Scientist: A phenylalanine on a helix lies at the heart of this site on the ribonuclease P protein component of Shouchella clausii.

The target is: MKKEQRIKKNREFSAVFKKGSSMANRQFVLYVLPKEGQDRLRLGLSVSKRVGNAVCRNRIKRLVRAAFHELEGQLRPDCDYVVIARNPARDLSFKEVRSSLEHVMKKAKVLAPLYGNRKKDS

The starting nanobody, numbered sequentially, is: QVQLVESGGALVQPGGSLRLSCAASGFISDIDMMRWYRQAPGKEREWVAAIVILIDFTTYEDSVKGRFTISRDDARNTVYLQMNSLKPEDTAVYYCAARDINGLPPSGGFDGYLHWGQGTQVTVSS

A model of the two together, with the target as the first chain:
């Protein structure tokens, strides 16, 4: 995932929380803010304080970024996403993180097979 | 079902301070966000501040930044709004609201399914 696709500033997180919708499963909460005119998705990450120490929290952030990278072609690109990892996400493997994120993305209606085919040119 | 009760509204002089409370009862484990709104006479209800429960992330409307602070007490299931340096323009009925973790449709608005309190009156007058 390219660094320009990362949401890092509090102002950007605030916009997603203030104006965005949310969907959750046991492991993650996904916030989604539509962004008219945006060509590539952006991702912000946070982890519940109850998940564990800094090593555990950073591991989960890395796995979520990797899952978003693999799924990017199927995700609605004109959205900002914020993912909050919940306690049950603490010990998930990458495969389990990706599967859980797909589940919540389907609930949020941002995952579709044809998104990747819409932007063939760079 | 979540029930919200605001308290702490009062008459204060300009420059004064108040702390509002929003006590939540009922089933509250599915709440992702608590918010404060206010409504002045003859005006539309406006958003003031919010807290994202899982991470204690706070955000504020620009006119209250630096003067108002939202905080939370998990043991009492209560959210507070500390209001400092109050101005006559802050006069309003203040409402707390809670958003269900899955209660909003996938849209860009904040006007999804919210649970509202009854409101508490804040009057800032000399």
């Amino acid at each position: 995932m390219k660094k320009e696709q990362r949401i890092k500033k509090n102002r950007e997180f605030s916009a997603v929380f203030k104006k965005g919708s949310s969907m959750a499963n046991r492991q993650f909460v996904l916030y989604v803010l539509p962004k008219e005119g945006q060509d590539r998705l952006r991702l912000g990450l946070s982890v519940s304080k109850r998940v564990g120490n800094a090593v555990c929290r950073n591991r989960i952030k890395r796995l979520v970024r990797a899952a978003f990278h693999e799924l990017e072609g199927q995700l609605r690109p004109d959205c900002d996403y914020v993912v909050i990892a919940r306690n049950p996400a603490r010990d998930l493997s990458f495969k389990e993180v990706r599967s859980s994120l797909e589940h919540v993305m389907k609930k949020a209606k941002v995952l579709a097979p044809l998104y990747g085919n819409r932007k063939k040119d760079s | 079902q979540v029930q919200l009760v605001e308290s702490g509204g009062a008459l204060v002089q300009p420059g004064g301070s108040l702390r509002l409370s929003c006590a939540a009862s009922g089933f509250i484990s599915d709440i992702d966000m608590m918010r404060w709104y206010r409504q002045a006479p003859g005006k539309e209800r406006e958003w003031v501040a919010a807290i994202v429960i899982l991470i204690d992330f706070t955000t504020y409307e620009d006119s209250v930044k630096g003067r108002f602070t939202i905080s939370r007490d998990d043991a009492r299931n209560t959210v507070y709004l500390q209001m400092n340096s109050l101005k006559p323009e802050d006069t309003a009925v203040y409402y707390c609201a809670a958003r269900d973790i899955n209660g909003l449709p996938p849209s860009g608005g904040f006007d999804g399914y919210l649970h509202w309190g009854q409101g508490t009156q804040v009057t800032v007058s000399s």

How do they meet?

Colleague: Binder Met33, Val52, Ile55 and Phe57 surround that residue, target Phe17, while the CDR3 loop hydrogen-bonds to target Gly20, Ser22 and Ala24. All structures and outcomes here are computed predictions about the interface, not measurements.

Scientist: What does p.Asn102Asp + p.Pro106Leu do to the nanobody? Asn102 hydrogen-bonds to target Ala24's backbone; Pro106 has no steady partner.

Colleague: Predicted affinity is about unchanged, so the start remains the running best. Asp102 keeps that bond, rests against target Met23 and forms a salt bridge with target Lys107, without evident net benefit.

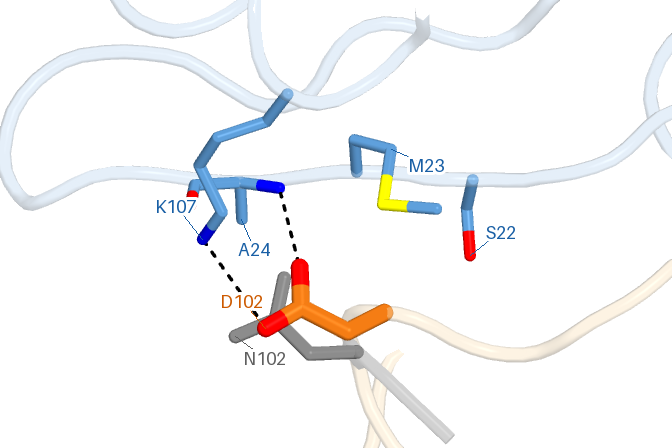
Binder p.Asn102Asp is shown with the old side chain gray, the new orange, and target Ser22, Met23, Ala24 and Lys107 blue. Here and below, any dashes link polar atoms that lie close in one sampled model; only those that persist from model to model count as bonds in the text.

Scientist: And p.Asp32Gly + p.Ile101Leu + p.Asn102Asp + p.Pro105Ala? Asp32 hydrogen-bonds to target Ser22 and Tyr31, Ile101 contacts target Ser22, Ala24 and Val29, and Pro105 grazes target Ser21.

Colleague: The set is predicted to be harmless, but isn't kept. The pose shifts: Leu101 meets target Val29 and Arg86, Gly32 loses the hydrogen bonds, and Asp102 disengages. Gains elsewhere may compensate.

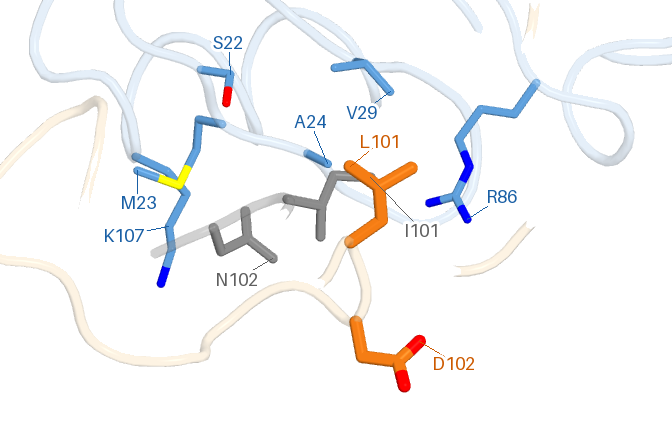
Mutations p.Ile101Leu + p.Asn102Asp appear with target Ala24, Val29 and Arg86.

Scientist: What about p.Gly108Glu + p.Phe110Asp? Gly108 has no stable contact; Phe110 leans on target Lys18.

Colleague: This mutant is a poorer predicted binder. Asp110 pairs backbones with target Ser21 and Glu108 stays free, but the nanobody shifts and its Ile55 leaves target Phe17 and Ser46. That lost packing may be the cost.

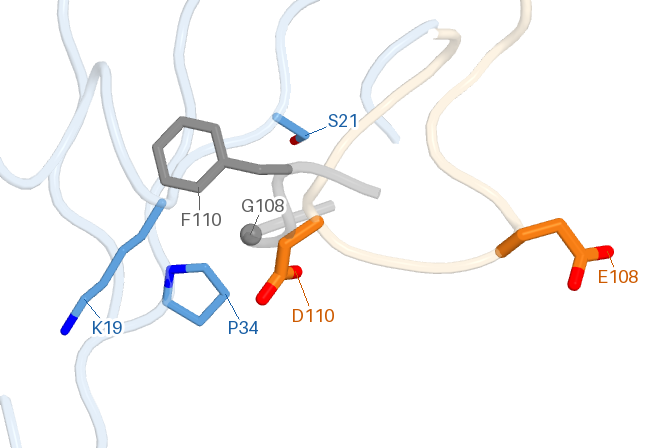
With the old binder overlaid on the new pose, p.Gly108Glu + p.Phe110Asp appear near target Lys19, Ser21 and Pro34.

Scientist: Suppose Phe110 changes through p.Pro106Leu + p.Phe110Pro instead?

Colleague: The predicted effect is neutral, and the start stands. Neither new residue holds a contact, which suggests the ring at 110 is dispensable.

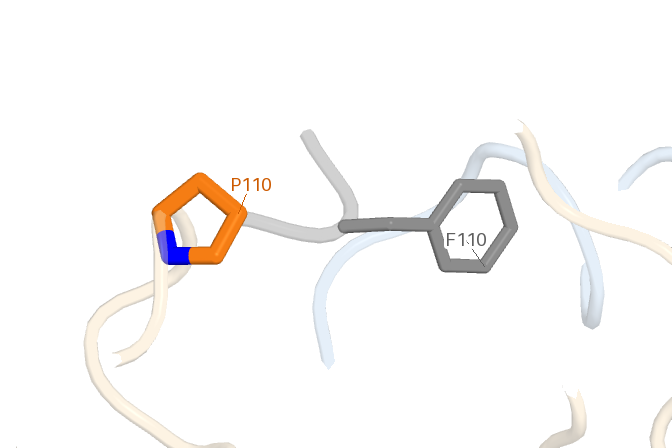
Mutation p.Phe110Pro is shown with the old binder overlaid on the new pose.

Scientist: How about p.Met33Gln + p.Thr58Lys + p.Asn102Asp + p.Pro105Ala? Met33 lies against target Phe17; Thr58 lacks a steady partner.

Colleague: Predicted affinity increases, making this the running best. Gln33 hydrogen-bonds to target Phe17's backbone, and Asp102 again bridges to target Lys107. Lys58 stays free, and Ala105 brushes target Ser21. The new polar contacts may help, but no mutation is isolated, and Asp102 also occurs in neutral mutants.

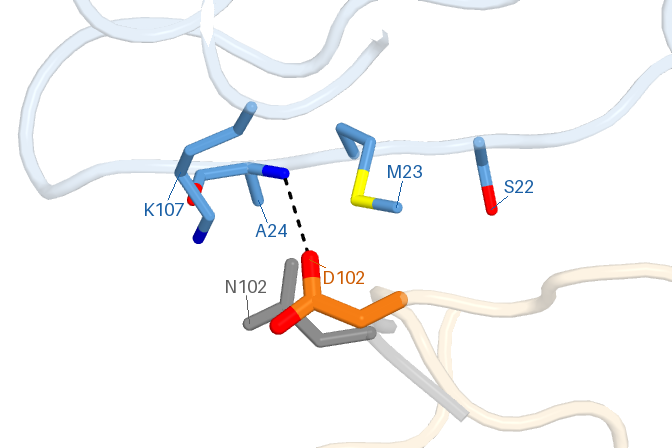
Mutation p.Asn102Asp sits beside target Ser22, Met23, Ala24 and Lys107.

Scientist: From there, p.Thr59His + p.Arg99Gln + p.Asp102Phe + p.Gly103Gln? Besides Asp102's contacts, this involves hydrogen bonds from Thr59 to target Ser14, Arg99 to the target's Phe17 and Gly20 backbone, and Gly103 to target Ser22.

Colleague: It is predicted to bind about as tightly, and isn't kept. In a shifted pose, the three CDR3 replacements make only glancing contact. His59 keeps its bond and lies against target Ser14, Phe17 and Lys18, perhaps offsetting the losses alongside new salt bridges elsewhere.

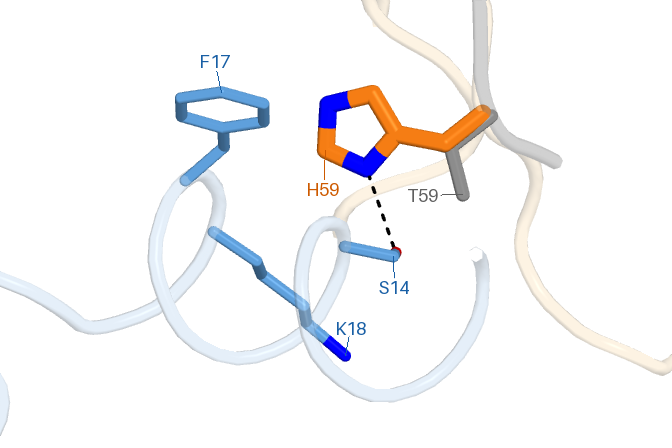
Mutation p.Thr59His appears with target Ser14, Phe17 and Lys18.

Scientist: And p.Arg35Ala + p.Thr59Phe + p.Arg99Leu + p.Ile101Val? Arg35, like Arg99, hydrogen-bonds to the target backbone, in its case at Phe17 and Lys18.

Colleague: Predicted affinity decreases. Phe59 covers target Ser14, Phe17 and Lys18, but Val101 retains only target Ala24, and Ala35 and Leu99 cannot replace the arginines' bonds. Losing both donors to backbone carbonyls plausibly contributes.

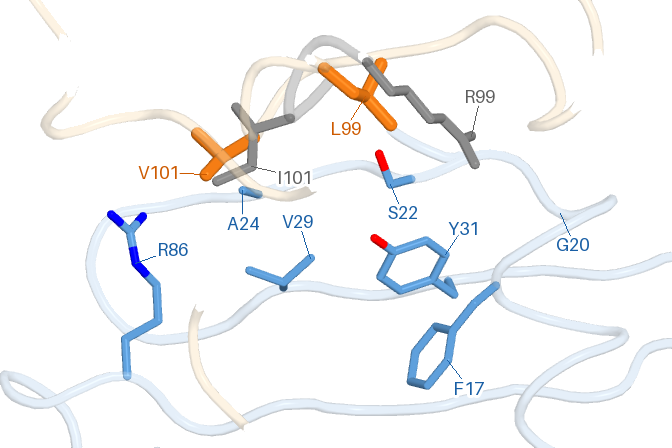
Mutations p.Arg99Leu + p.Ile101Val are drawn with target Phe17, Gly20, Ser22, Ala24 and Val29.

Scientist: What of p.Gly103Ser + p.Pro106Leu? Gly103 pairs backbones with target Ser22; Pro106 remains unengaged.

Colleague: This is a better predicted binder and becomes the running best. Ser103 preserves the pairing, and Leu106 has no steady contact. Binder Asp32 now nestles against target Tyr31, and binder Arg99 gains a bond to target Ser22, so the benefit may come indirectly through loop shape.

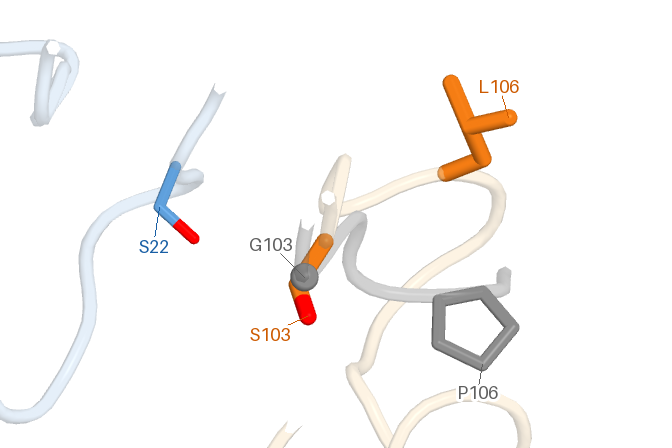
Mutations p.Gly103Ser + p.Pro106Leu are shown with target Ser22.

Scientist: Then p.Phe57Met + p.Thr59Leu? Phe57 spans target Asn10, Phe13, Ser14 and Phe17; Thr59 now rests on target Ser14.

Colleague: Predicted affinity holds level, so neither is kept. Met57 reaches only target Phe13 and Phe17, while Leu59 stays on target Ser14. Hydrophobic cover for those rings may be enough.

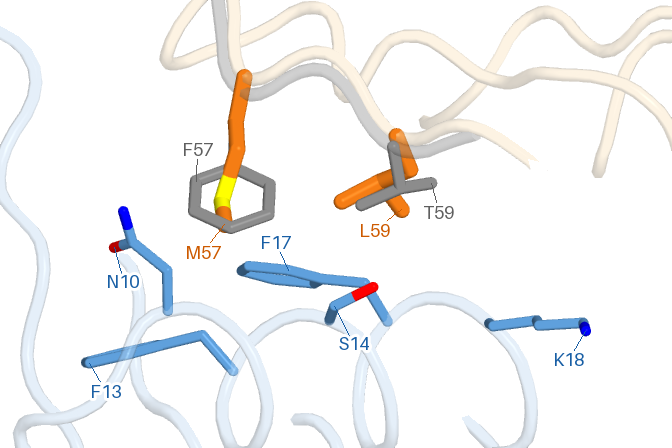
Mutations p.Phe57Met + p.Thr59Leu appear beside target Phe13, Ser14 and Phe17.

Scientist: What happens with p.Val52Leu + p.Asp56Tyr + p.Leu104Asp + p.Ala105Leu? Val52 touches target Phe17, Asp56 grazes target Lys49, Leu104 sits on target Met23 and Ala108, and Ala105's backbone bonds to target Ser21.

Colleague: It is predicted to bind far more weakly. Leu52 stays on target Phe17 and Tyr56 meets target Lys49, but Asp104 turns to target His103 and Lys107, and Leu105 loses the backbone bond. Binder Gln33 and Arg35 also lose their bonds to target Phe17. A charge probably suits Leu104's hydrophobic patch poorly, though the blame may be shared.

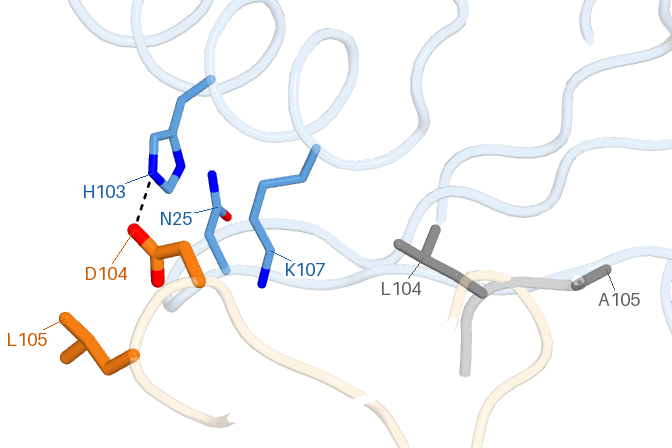
With the old binder overlaid on the new pose, p.Leu104Asp + p.Ala105Leu appear near target Asn25, His103 and Lys107.

Scientist: And p.Ile101Leu + p.Phe110Leu? Ile101 still contacts target Ser22, Ala24 and Val29; Phe110 now leans on target Lys19.

Colleague: They are predicted to be harmless, leaving the running best unchanged. Leu101 reproduces isoleucine's contacts and Leu110 meets target Lys19 and Gly20, so similar chemistry seems to serve equally well.

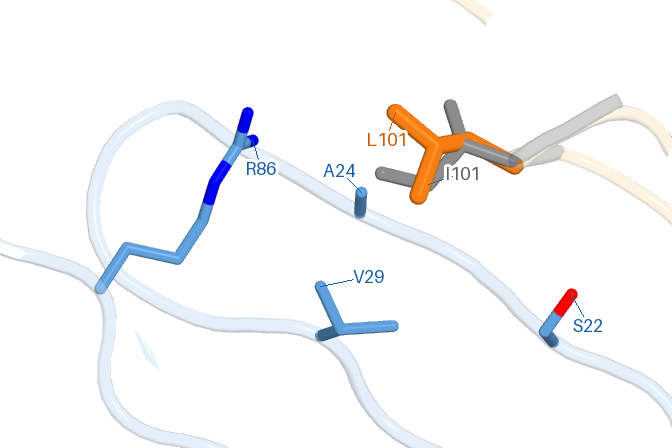
Mutation p.Ile101Leu is drawn with target Ser22, Ala24, Val29 and Arg86.

Scientist: How does p.Val52Met + p.Phe57Trp + p.Asp102Ile + p.Phe110Asp fare? Val52 and Phe57 share target Phe17, Asp102 bridges to target Lys107, and Phe110 touches target Lys19.

Colleague: The predicted effect is strongly negative. No reliable pose emerges, so contacts cannot explain it. Crowding around target Phe17 is only a guess.

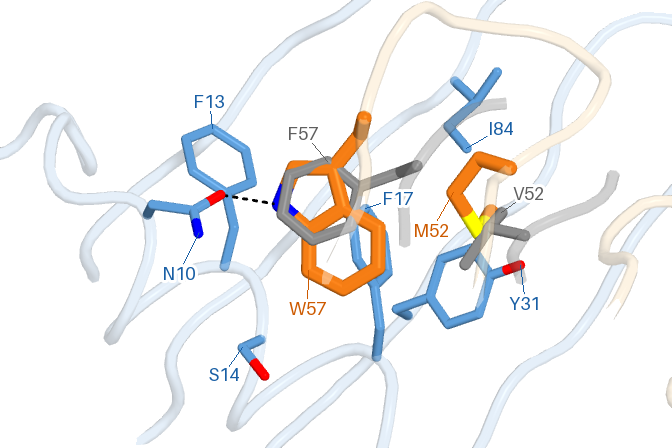
Mutations p.Val52Met + p.Phe57Trp appear with target Phe13, Phe17, Tyr31 and Ile84.

Scientist: What about p.Asp32Tyr + p.Ser103Trp? Asp32 hydrogen-bonds to target Tyr31; Ser103 pairs backbones with target Ser22.

Colleague: This mutant is a far poorer predicted binder. The pose shifts, Tyr32 contacts target Ser22, Ala24 and Val29, and Trp103 disengages. Binder Gln33 and Arg35 lose their bonds to the target backbone. The bulky rings may not fit along this strand without displacing the nanobody.

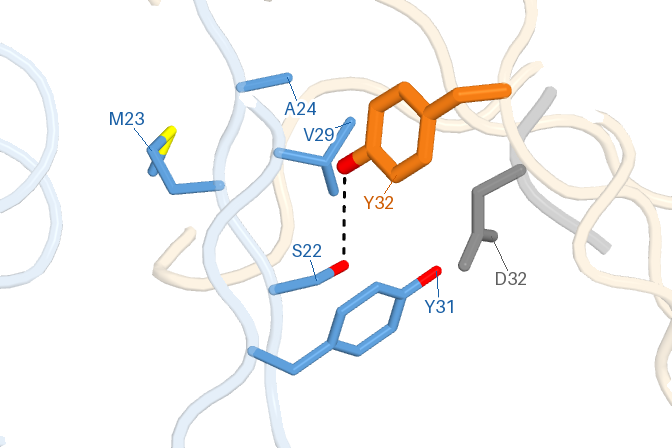
Mutation p.Asp32Tyr sits near target Ser22, Ala24, Val29 and Tyr31.

Scientist: And p.Asp56His + p.Phe110Thr? Asp56 skims target Lys49, while Phe110 rests on target Lys19.

Colleague: Predicted affinity increases slightly, and this becomes the running best. His56 has no steady partner and Thr110 only brushes target Lys18 through Ser21, so the contacts don't explain the gain.

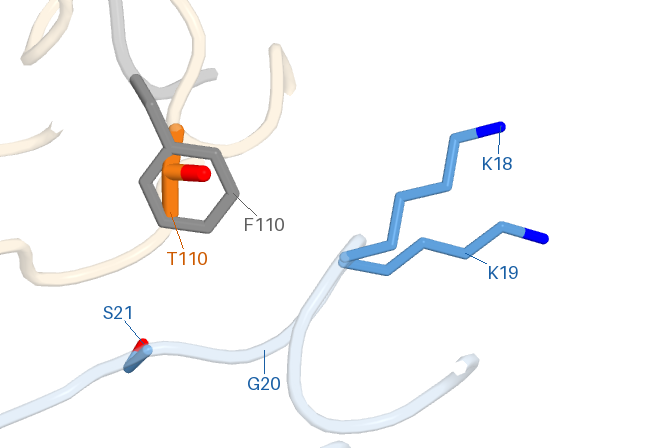
Mutation p.Phe110Thr is shown with target Lys18, Lys19, Gly20 and Ser21.

Scientist: Which design is best overall?

Colleague: That one, carrying p.Met33Gln + p.Asp56His + p.Thr58Lys + p.Asn102Asp + p.Gly103Ser + p.Pro105Ala + p.Pro106Leu + p.Phe110Thr. It is a far better predicted binder than the start, with a confidently modelled interface.

Its sequence is: QVQLVESGGALVQPGGSLRLSCAASGFISDIDQMRWYRQAPGKEREWVAAIVILIHFKTYEDSVKGRFTISRDDARNTVYLQMNSLKPEDTAVYYCAARDIDSLALSGGTDGYLHWGQGTQVTVSS

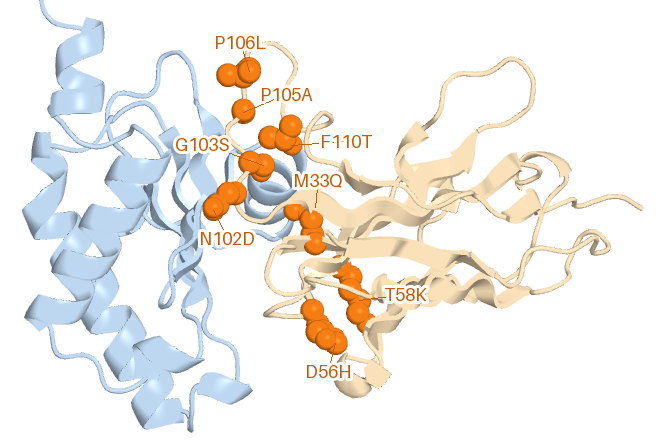
The final complex shows the target pale blue and the binder pale orange, with side chains that differ from the start as orange spheres.

Scientist: So what does this target want from a binder?

Colleague: The predictions favor hydrophobic side chains at binder positions 52, 54, 55 and 57, covering target Phe13, Phe17 and Ile84. Beside them, the binder's hydrogen-bond donors Gln33, Arg35 and Arg99 hold the target backbone at Phe17, Lys18 and Gly20, and its Asp32 engages target Tyr31.

Along the target strand from Ser21 to Ala24, they favor backbone hydrogen bonds from a CDR3 with isoleucine or leucine at 101, small residues at 103 and 105, and a hydrophobe at 104. Aspartate at 102 complements target Lys107 but appears replaceable, and binder position 110 needs no ring.

They disfavor mutants that remove both arginines, put bulky aromatics at 32 and 103, or place aspartate at 104 or 110, though each warning rests on mutations made in combination.